Researcher: The target is Immunity protein 10 from Flavobacteriales.

Target sequence: MTTMNFQCEELTISDEELGCTIIFSDSKSADDQFKTIDEIMNSEEKYLLIQKTYPEDDFEHSYYHIESSESDTALDFEDKMIVRLNRDKFEISWSGDQLKIGLDLTNRELIDLKEILEVVFKERVIMKK

Starting minibinder sequence: MSVLEQLREEMKRIADKALDLDELQEKLFEALDEFKEKYPEEIDRSIYKKIALEISLRGSLINFARHYLR

In silico complex, binder last:
Amino acid sequence: MTTMNFQCEELTISDEELGCTIIFSDSKSADDQFKTIDEIMNSEEKYLLIQKTYPEDDFEHSYYHIESSESDTALDFEDKMIVRLNRDKFEISWSGDQLKIGLDLTNRELIDLKEILEVVFKERVIMKK
Amino acid sequence: MSVLEQLREEMKRIADKALDLDELQEKLFEALDEFKEKYPEEIDRSIYKKIALEISLRGSLINFARHYLR
């Protein structure tokens, strides 16, 4: 039985002109409405951020980025992120490191997350069962 | 001091004074845009897009402030 690195309390997916960002956080943004900037900046948060920056012309490449409170490991050039995903767990391995995040997703959130990972991040994400 | 270091220092000053996340976001974009216009060779398109994307979302903005502007 494997222990989760953290439990996700809020999943954020944003796809904009500049790129796409996925954030798993153990904190809900509603909890921040009564905090000052100093309190927010100094609070402990566990998170995983996965990002793709879109190219603007034929000579730019997409840039992929992963970072987490739980790991100092960067995504190696051309390396893949191996993902296992269901409603209760997000497991990801990259560049010799691994994280396990507990989830409690709705069916809609699960569908949206799968689609983003399979379509937007397909060059660097490998989905496993 | 490099242009990127100057930008980071200006953004740190903004974070020290901002009252809420909306003001922080607005002022960080203003600083980024001003530096891009003044130093287009140093703040190229790739650097601009990376920083703009990190500032644009509430969660990534909080992460940016905690880990880049502290």
């Amino acid at each position: 039985m494997t222990t989760m690195n953290f439990q996700c309390e809020e999943l954020t997916i944003s796809d904009e002109e500049l790129g796409c960002t996925i954030i798993f956080s153990d904190s809900k943004s509603a909890d921040d409405q009564f905090k000052t900037i100093d309190e927010i900046m100094n609070s402990e948060e566990k998170y995983l951020l996965i990002q793709k920056t879109y190219p603007e012309d034929d000579f730019e490449h997409s840039y992929y980025h992963i970072e987490s409170s739980e790991s100092d490991t960067a995504l190696d050039f051309e390396d893949k992120m191996i993902v296992r995903l269901n409603r209760d767990k997000f497991e990801i391995s990259w560049s010799g490191d691994q994280l396990k995040i507990g989830l409690d997703l709705t069916n809609r959130e699960l569908i949206d997350l799968k689609e983003i990972l399979e379509v937007v991040f397909k060059e660097r994400v490998i989905m496993k069962k | 001091m490099s242009v990127l270091e100057q930008l980071r220092e200006e953004m740190k000053r903004i974070a020290d004074k901002a009252l809420d996340l909306d003001e922080l976001q607005e002022k960080l974009f203003e600083a980024l845009d001003e530096f891009k216009e003044k130093y287009p060779e140093e703040i190229d398109r790739s650097i601009y897009k990376k920083i703009a994307l990190e500032i644009s979302l509430r969660g990534s903005l909080i992460n940016f402030a905690r880990h880049y502007l502290r």

Modeller: All structures here, and all verdicts on whether a change strengthens, weakens or preserves binding, are computed rather than measured.

Researcher: What happens with A to M at position 15 and N to F at position 63 of the binder?

Modeller: Predicted affinity is lower. The substitutions lie in helices 1 and 4, but neither design can be placed reliably on the target, so contacts offer no explanation. The starting design remains the parent.

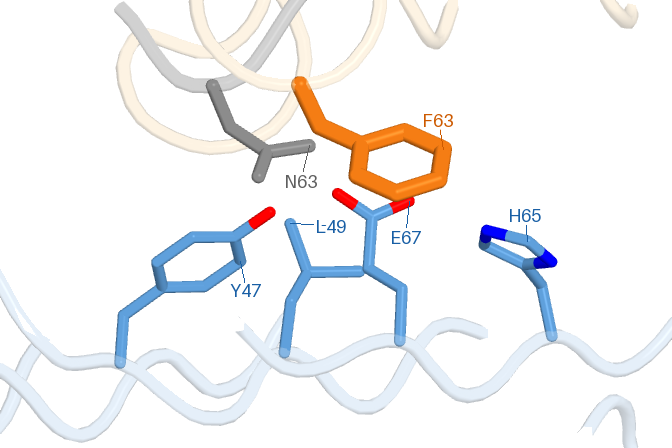
N to F at position 63, with the old side chain gray, the new one orange, and target Y47, L49, H65 and E67 blue. Only one of the repeated predictions is pictured each time, with dashes for its possible hydrogen bonds; some don't hold up in repeat predictions, and the text doesn't count them.

Researcher: And R to H at position 45, G to Y at position 59 and S to M at position 60?

Modeller: This variant is a poorer predicted binder and is set aside. With these changes to helices 3 and 4, the binding position is still uncertain, as is the cause of the decline.

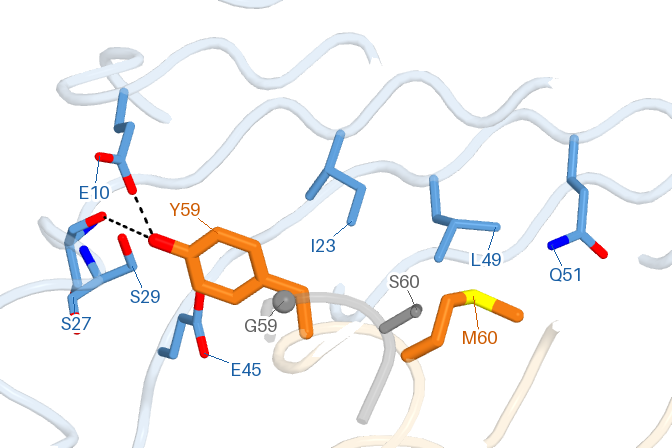
G to Y at position 59 and S to M at position 60, with target I23, S29, E45 and L49.

Researcher: What about L to K at position 19, K to R at position 50 and E to R at position 54?

Modeller: Predicted affinity is much higher, and this becomes the parent. The binder now has a well-defined placement. In helix 3, R50 rests against target Y63, while R54 lies on target L49 and forms a salt bridge with target E67. The loop residue K19 only grazes target I37. Removing a negative charge near target E67 plausibly helps, but no substitution can be credited alone.

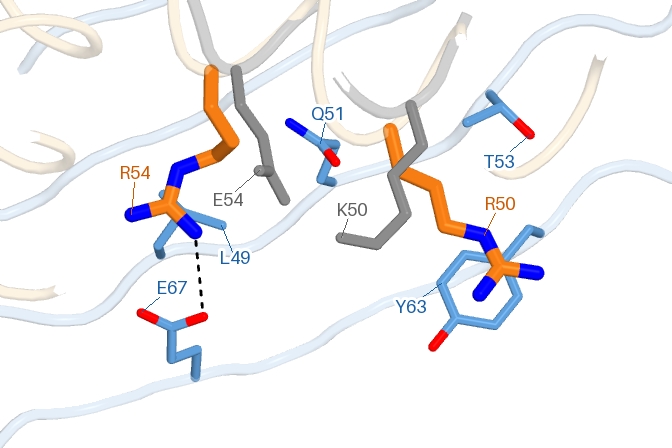
K to R at position 50 and E to R at position 54, with target L49, Y63 and E67.

Researcher: How does N to F at position 63 fare by itself on this parent?

Modeller: It is computed to be favorable and is carried forward. In helix 4, N63 hydrogen-bonds to target E45 and touches target Y47. F63 gives up that bond but packs against both residues and target I23, suggesting that the ring covers this partly nonpolar patch better. Elsewhere, binder R54 gains a hydrogen bond to target H65, while binder A15 and L21 lose packing. The same substitution appears in a poorer variant earlier, so background and accompanying changes matter.

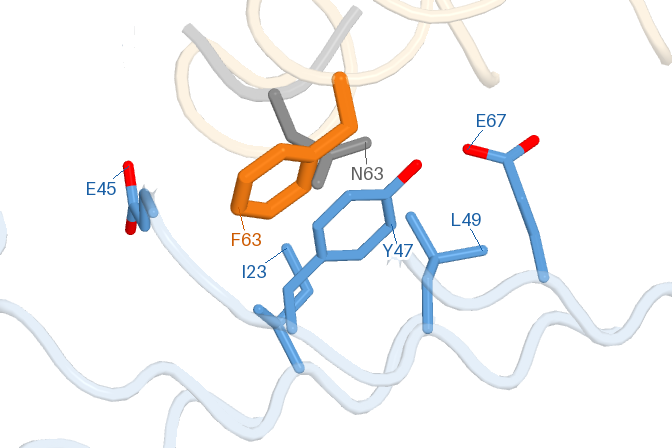
N to F at position 63, with target I23, E45 and Y47.

Researcher: What comes of G to K at position 59 with H to R at position 67?

Modeller: The pair gives a better predicted binder, the new parent. Both sit in helix 4. Where G59 hardly reaches target I23, K59 meets target S29 and forms salt bridges with target D32 and E45. R67 keeps the histidine's contact with target E67, adding a salt bridge to target D72 and hydrogen bonds to the target backbone at S68 and S71. Long, positive side chains seem to suit these acidic patches, though their separate contributions are unknown.

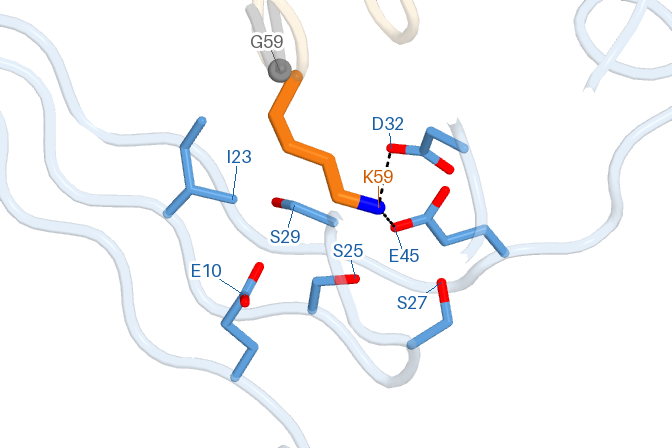
G to K at position 59, with target S29, D32 and E45.

Researcher: Take A to K at position 15, S to E at position 46 and F to H at position 63.

Modeller: Predicted affinity is about the same, so the parent stays. K15 makes fuller contact with target I37 and M41. H63 retains the ring's packing partners and hydrogen-bonds to target E45. In helix 3, E46 brings a negative charge against target E60, which serine only brushes. Gains and repulsion may cancel.

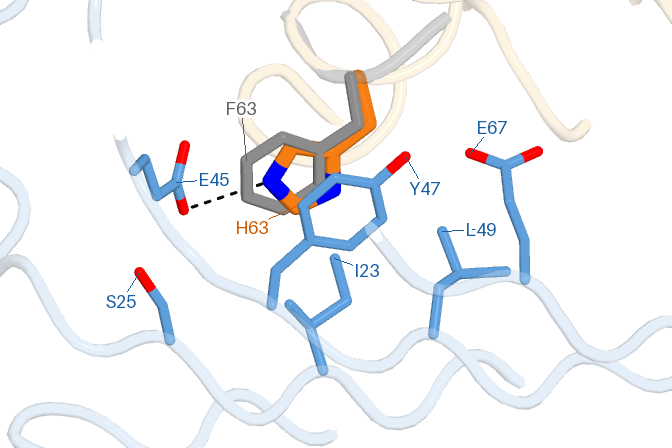
F to H at position 63, with target I23, E45 and Y47.

Researcher: And K to R at position 49 with Y to H at position 68?

Modeller: The pair is computed to be neutral and is not kept. In helix 3, R49 still touches target L18 and E56 and bonds to the backbone of target Y54, but lacks the lysine's contact with target T53 and salt bridge to target E60. In helix 4, H68 loses the tyrosine's hydrogen bond to target E67. A bond gained between binder R54 and target H65 may compensate.

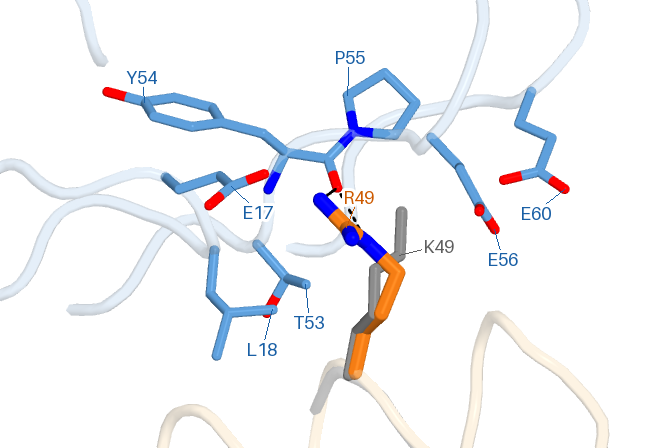
K to R at position 49, with target L18, Y54, E56 and E60.

Researcher: What does K to R at position 49 do alone?

Modeller: It leaves predicted affinity essentially unchanged, and lysine stays. Arginine again loses the salt bridge to target E60, while bonding to the target backbone at E17 as well as Y54. The site appears to accept either positive side chain.

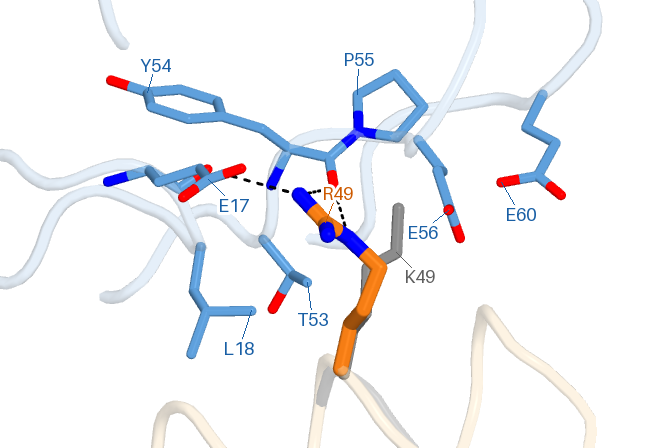
K to R at position 49, with target E17, Y54 and E60.

Researcher: How about R to H at position 70?

Modeller: This is a comparable predicted binder, so the parent stands. At the binder's tip, histidine still lies against target M41 but loses the arginine's hydrogen bond to that residue's backbone. The bond probably contributes little.

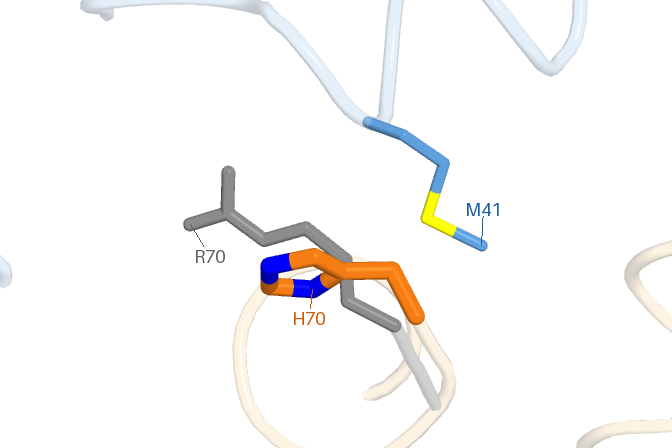
R to H at position 70, with target M41.

Researcher: Consider K to R at position 49, S to T at position 56 and F to Y at position 63.

Modeller: Predicted affinity holds steady, and none is retained. R49 makes the same trade as it does alone. In helix 3, T56 loses the serine's hydrogen bond to target E16. Y63 preserves the ring's packing, reaches target L49 and hydrogen-bonds to target E45, without a net benefit for the variant.

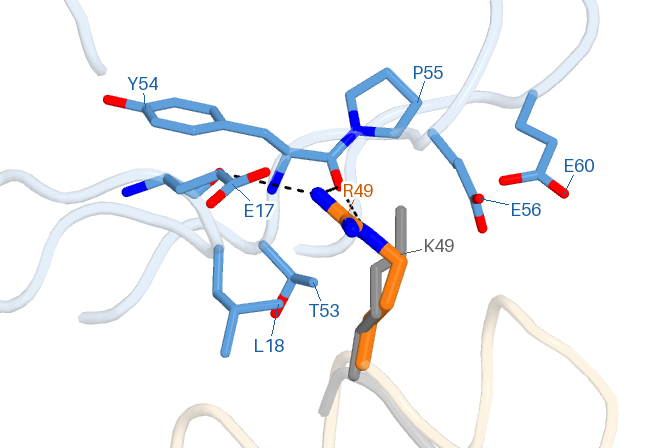
K to R at position 49, with target E17, L18, Y54 and E56.

Researcher: What is the effect of L to F at position 21?

Modeller: It is computed to be neutral, so leucine remains. In helix 2, L21 touches target I40, and the larger ring extends to target I37 and M41 too. However, binder L24 loses contact with target I37, and binder I62 with target D32. The added bulk may merely redistribute packing.

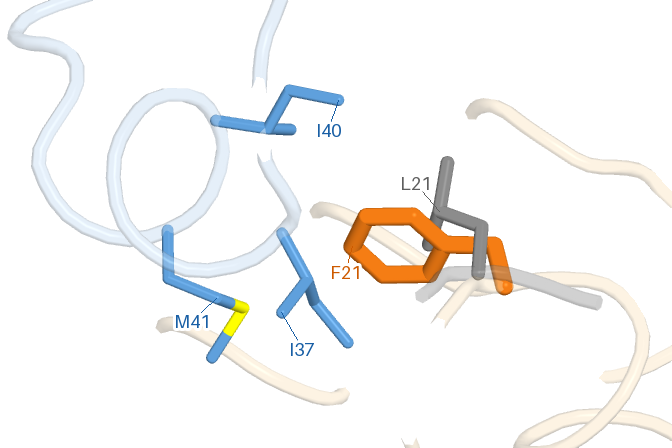
L to F at position 21, with target I37, I40 and M41.

Researcher: And F to Y at position 63 with R to K at position 66?

Modeller: Predicted affinity is similar, and the parent is unchanged. Y63 again adds contact with target L49 and a hydrogen bond to target E45. In helix 4, R66 lies across target I40, M41 and S43 and bonds to the backbone of target E45. K66 keeps the packing on target M41 but bonds to target S43 instead, apparently a workable alternative.

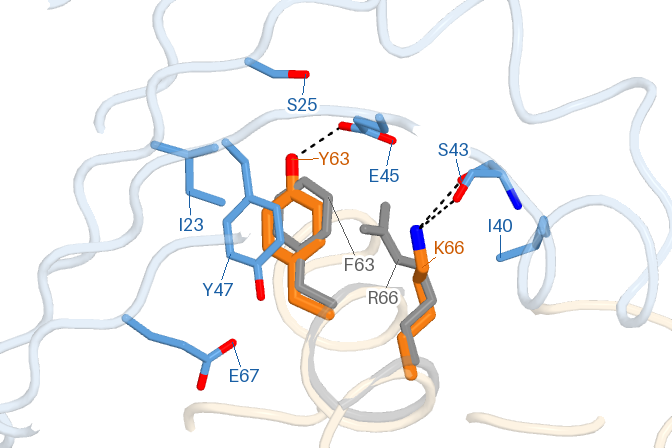
F to Y at position 63 and R to K at position 66, with target I23, S43, E45 and Y47.

Researcher: What if R to K at position 66 comes with R to V at position 70?

Modeller: That makes an equivalent predicted binder, which is not adopted. K66 again bonds to target S43. V70 loses the arginine's backbone hydrogen bond to target M41 and scarcely meets that residue, another sign that the binder's tip is tolerant.

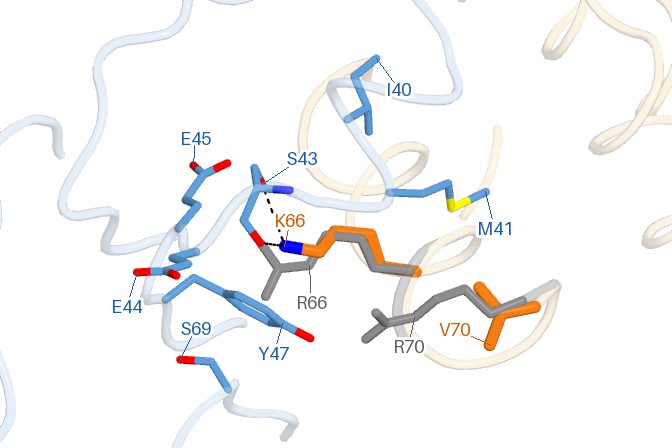
R to K at position 66 and R to V at position 70, with target I40, M41, S43 and E45.

Researcher: How about D to A at position 20, R to E at position 50 and R to P at position 66?

Modeller: Predicted affinity is much lower, and the variant is dropped. It has no reliable placement, so only the parent offers clues. There, the loop residue D20 skims target I37, R50 lies against target T53 and Y63, and R66 contacts the target stretch from I40 to E45. Glutamate at position 50 could be repelled by the acidic surface, and proline, lacking a backbone NH, could disrupt helix 4. The individual effects cannot be separated.

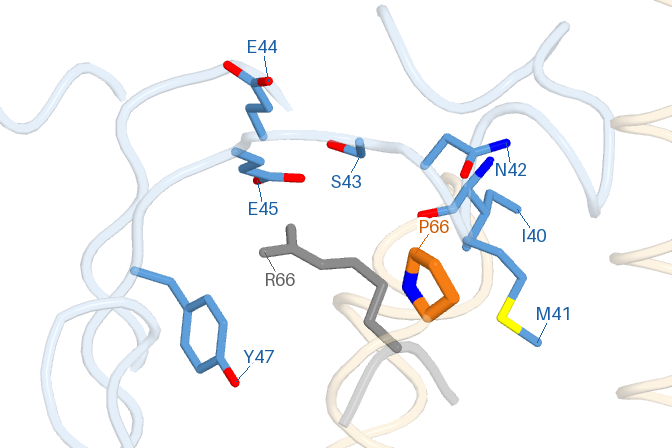
R to P at position 66, overlaid on the parent's pose, with target I40, M41, S43 and E45.

Researcher: What follows from A to V at position 18 and D to N at position 20?

Modeller: These loop substitutions are computed to be neutral and are left behind. V18 meets target I37 more fully than alanine, while N20 stays as peripheral as aspartate. Extra packing at this edge seems to count for little.

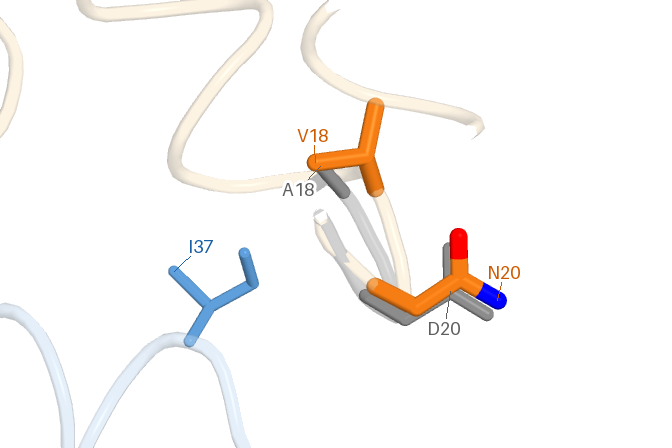
A to V at position 18 and D to N at position 20, with target I37.

Researcher: And I to S at position 62?

Modeller: Predicted affinity hardly moves, and isoleucine stays. In helix 4, I62 sits against target D32 and I40, whereas serine only just reaches the latter. Binder R66 also leaves target I40 and gains a bond to the backbone of target S43. The isoleucine's packing appears dispensable.

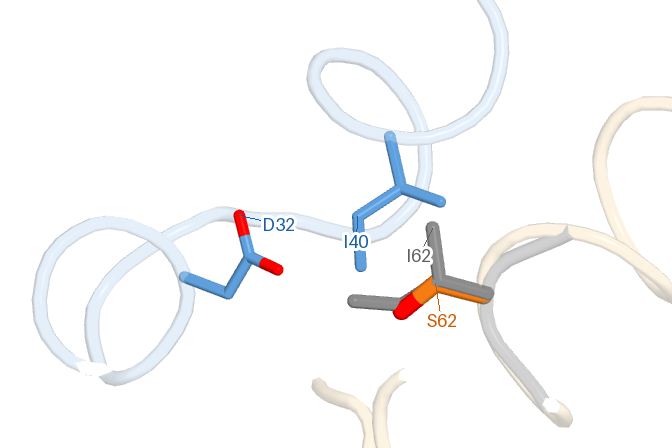
I to S at position 62, with target D32 and I40.

Researcher: What about R to N at position 45 with R to L at position 54?

Modeller: The variant is about as good a predicted binder as the parent, which stays. R45 forms salt bridges with target E56, D57 and E60, while N45 simply hydrogen-bonds to target E56. L54 exchanges the salt bridge to target E67 for packing against target L49. The contacts do not readily explain why this costs so little. Perhaps avoiding glutamate at position 54 matters more than having arginine.

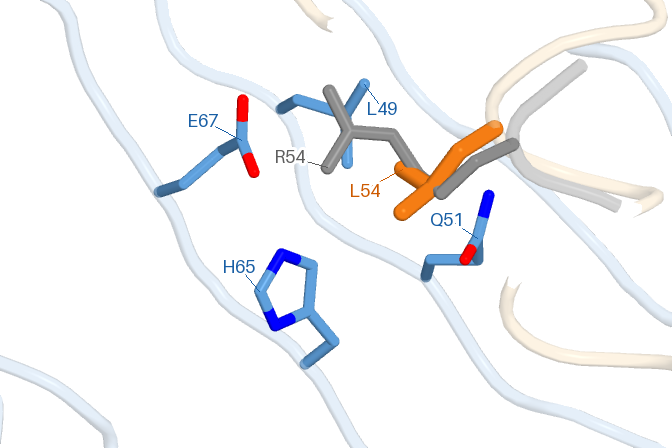
R to L at position 54, with target L49, H65 and E67.

Researcher: How do I to M at position 62 and L to D at position 69 fare?

Modeller: Together they are computed to be unfavorable and are discarded. M62 keeps the isoleucine's partners, target D32 and I40. In the terminal loop, D69 presses a charge against nonpolar target M41, which leucine only grazes. Nearby, binder R67, Y68 and R70 lose hydrogen bonds, although R67 gains a salt bridge to target E67. Aspartate is the likelier cause, but no variant isolates it.

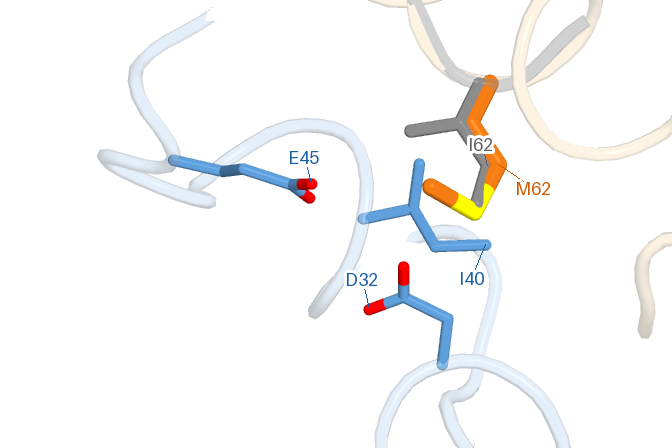
I to M at position 62, with target D32, I40 and E45.

Researcher: And R to H at position 45 with S to K at position 46?

Modeller: Predicted affinity is level with the parent's, so neither is kept. H45 still touches target E56 but replaces the arginine's salt bridges with a hydrogen bond to target E60. K46 meets target E60 more closely than serine, perhaps making up for the lost positive charge.

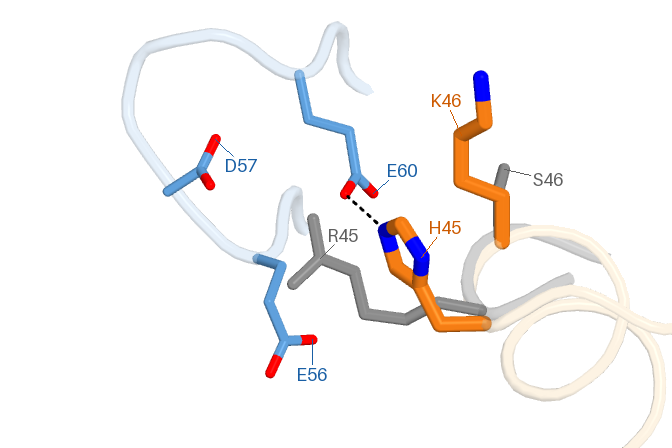
R to H at position 45 and S to K at position 46, with target E56, D57 and E60.

Researcher: Which design is best overall?

Modeller: The current parent, a far better predicted binder than the start, with a confidently modelled interface. It carries K19, R50, R54, K59, F63 and R67.

Final sequence: MSVLEQLREEMKRIADKAKDLDELQEKLFEALDEFKEKYPEEIDRSIYKRIALRISLRKSLIFFARRYLR

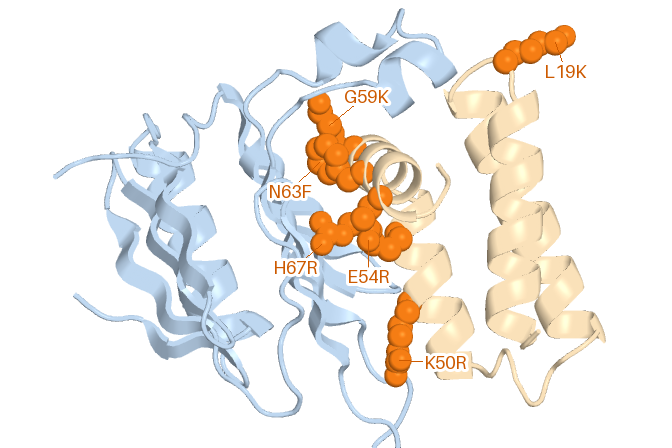
The whole final complex, with the target pale blue, the binder pale orange and side chains that differ from the start as orange spheres.

Researcher: What does this target want from a binder?

Modeller: The predictions favor positive side chains around a patch of nonpolar contact, mostly on helices 3 and 4. The clearest single preference is for a ring at binder position 63, against target I23 and Y47. Phenylalanine improves on asparagine, and tyrosine or histidine is tolerated in combinations. Binder K59 and R67 are favored as a pair, facing target D32, E45 and D72. Binder R50 and R54 belong to the set giving the largest predicted gain, although leucine also appears acceptable at position 54.

Lysine or arginine suits position 49, beside the target's acidic loop. Binder L53 and L57 supply packing but are never varied, while positions 21, 45, 62 and 70 tolerate some change. The predictions caution against acidic residues at positions 50, 54 and 69 and proline at position 66, with each warning inferred from substitutions made together.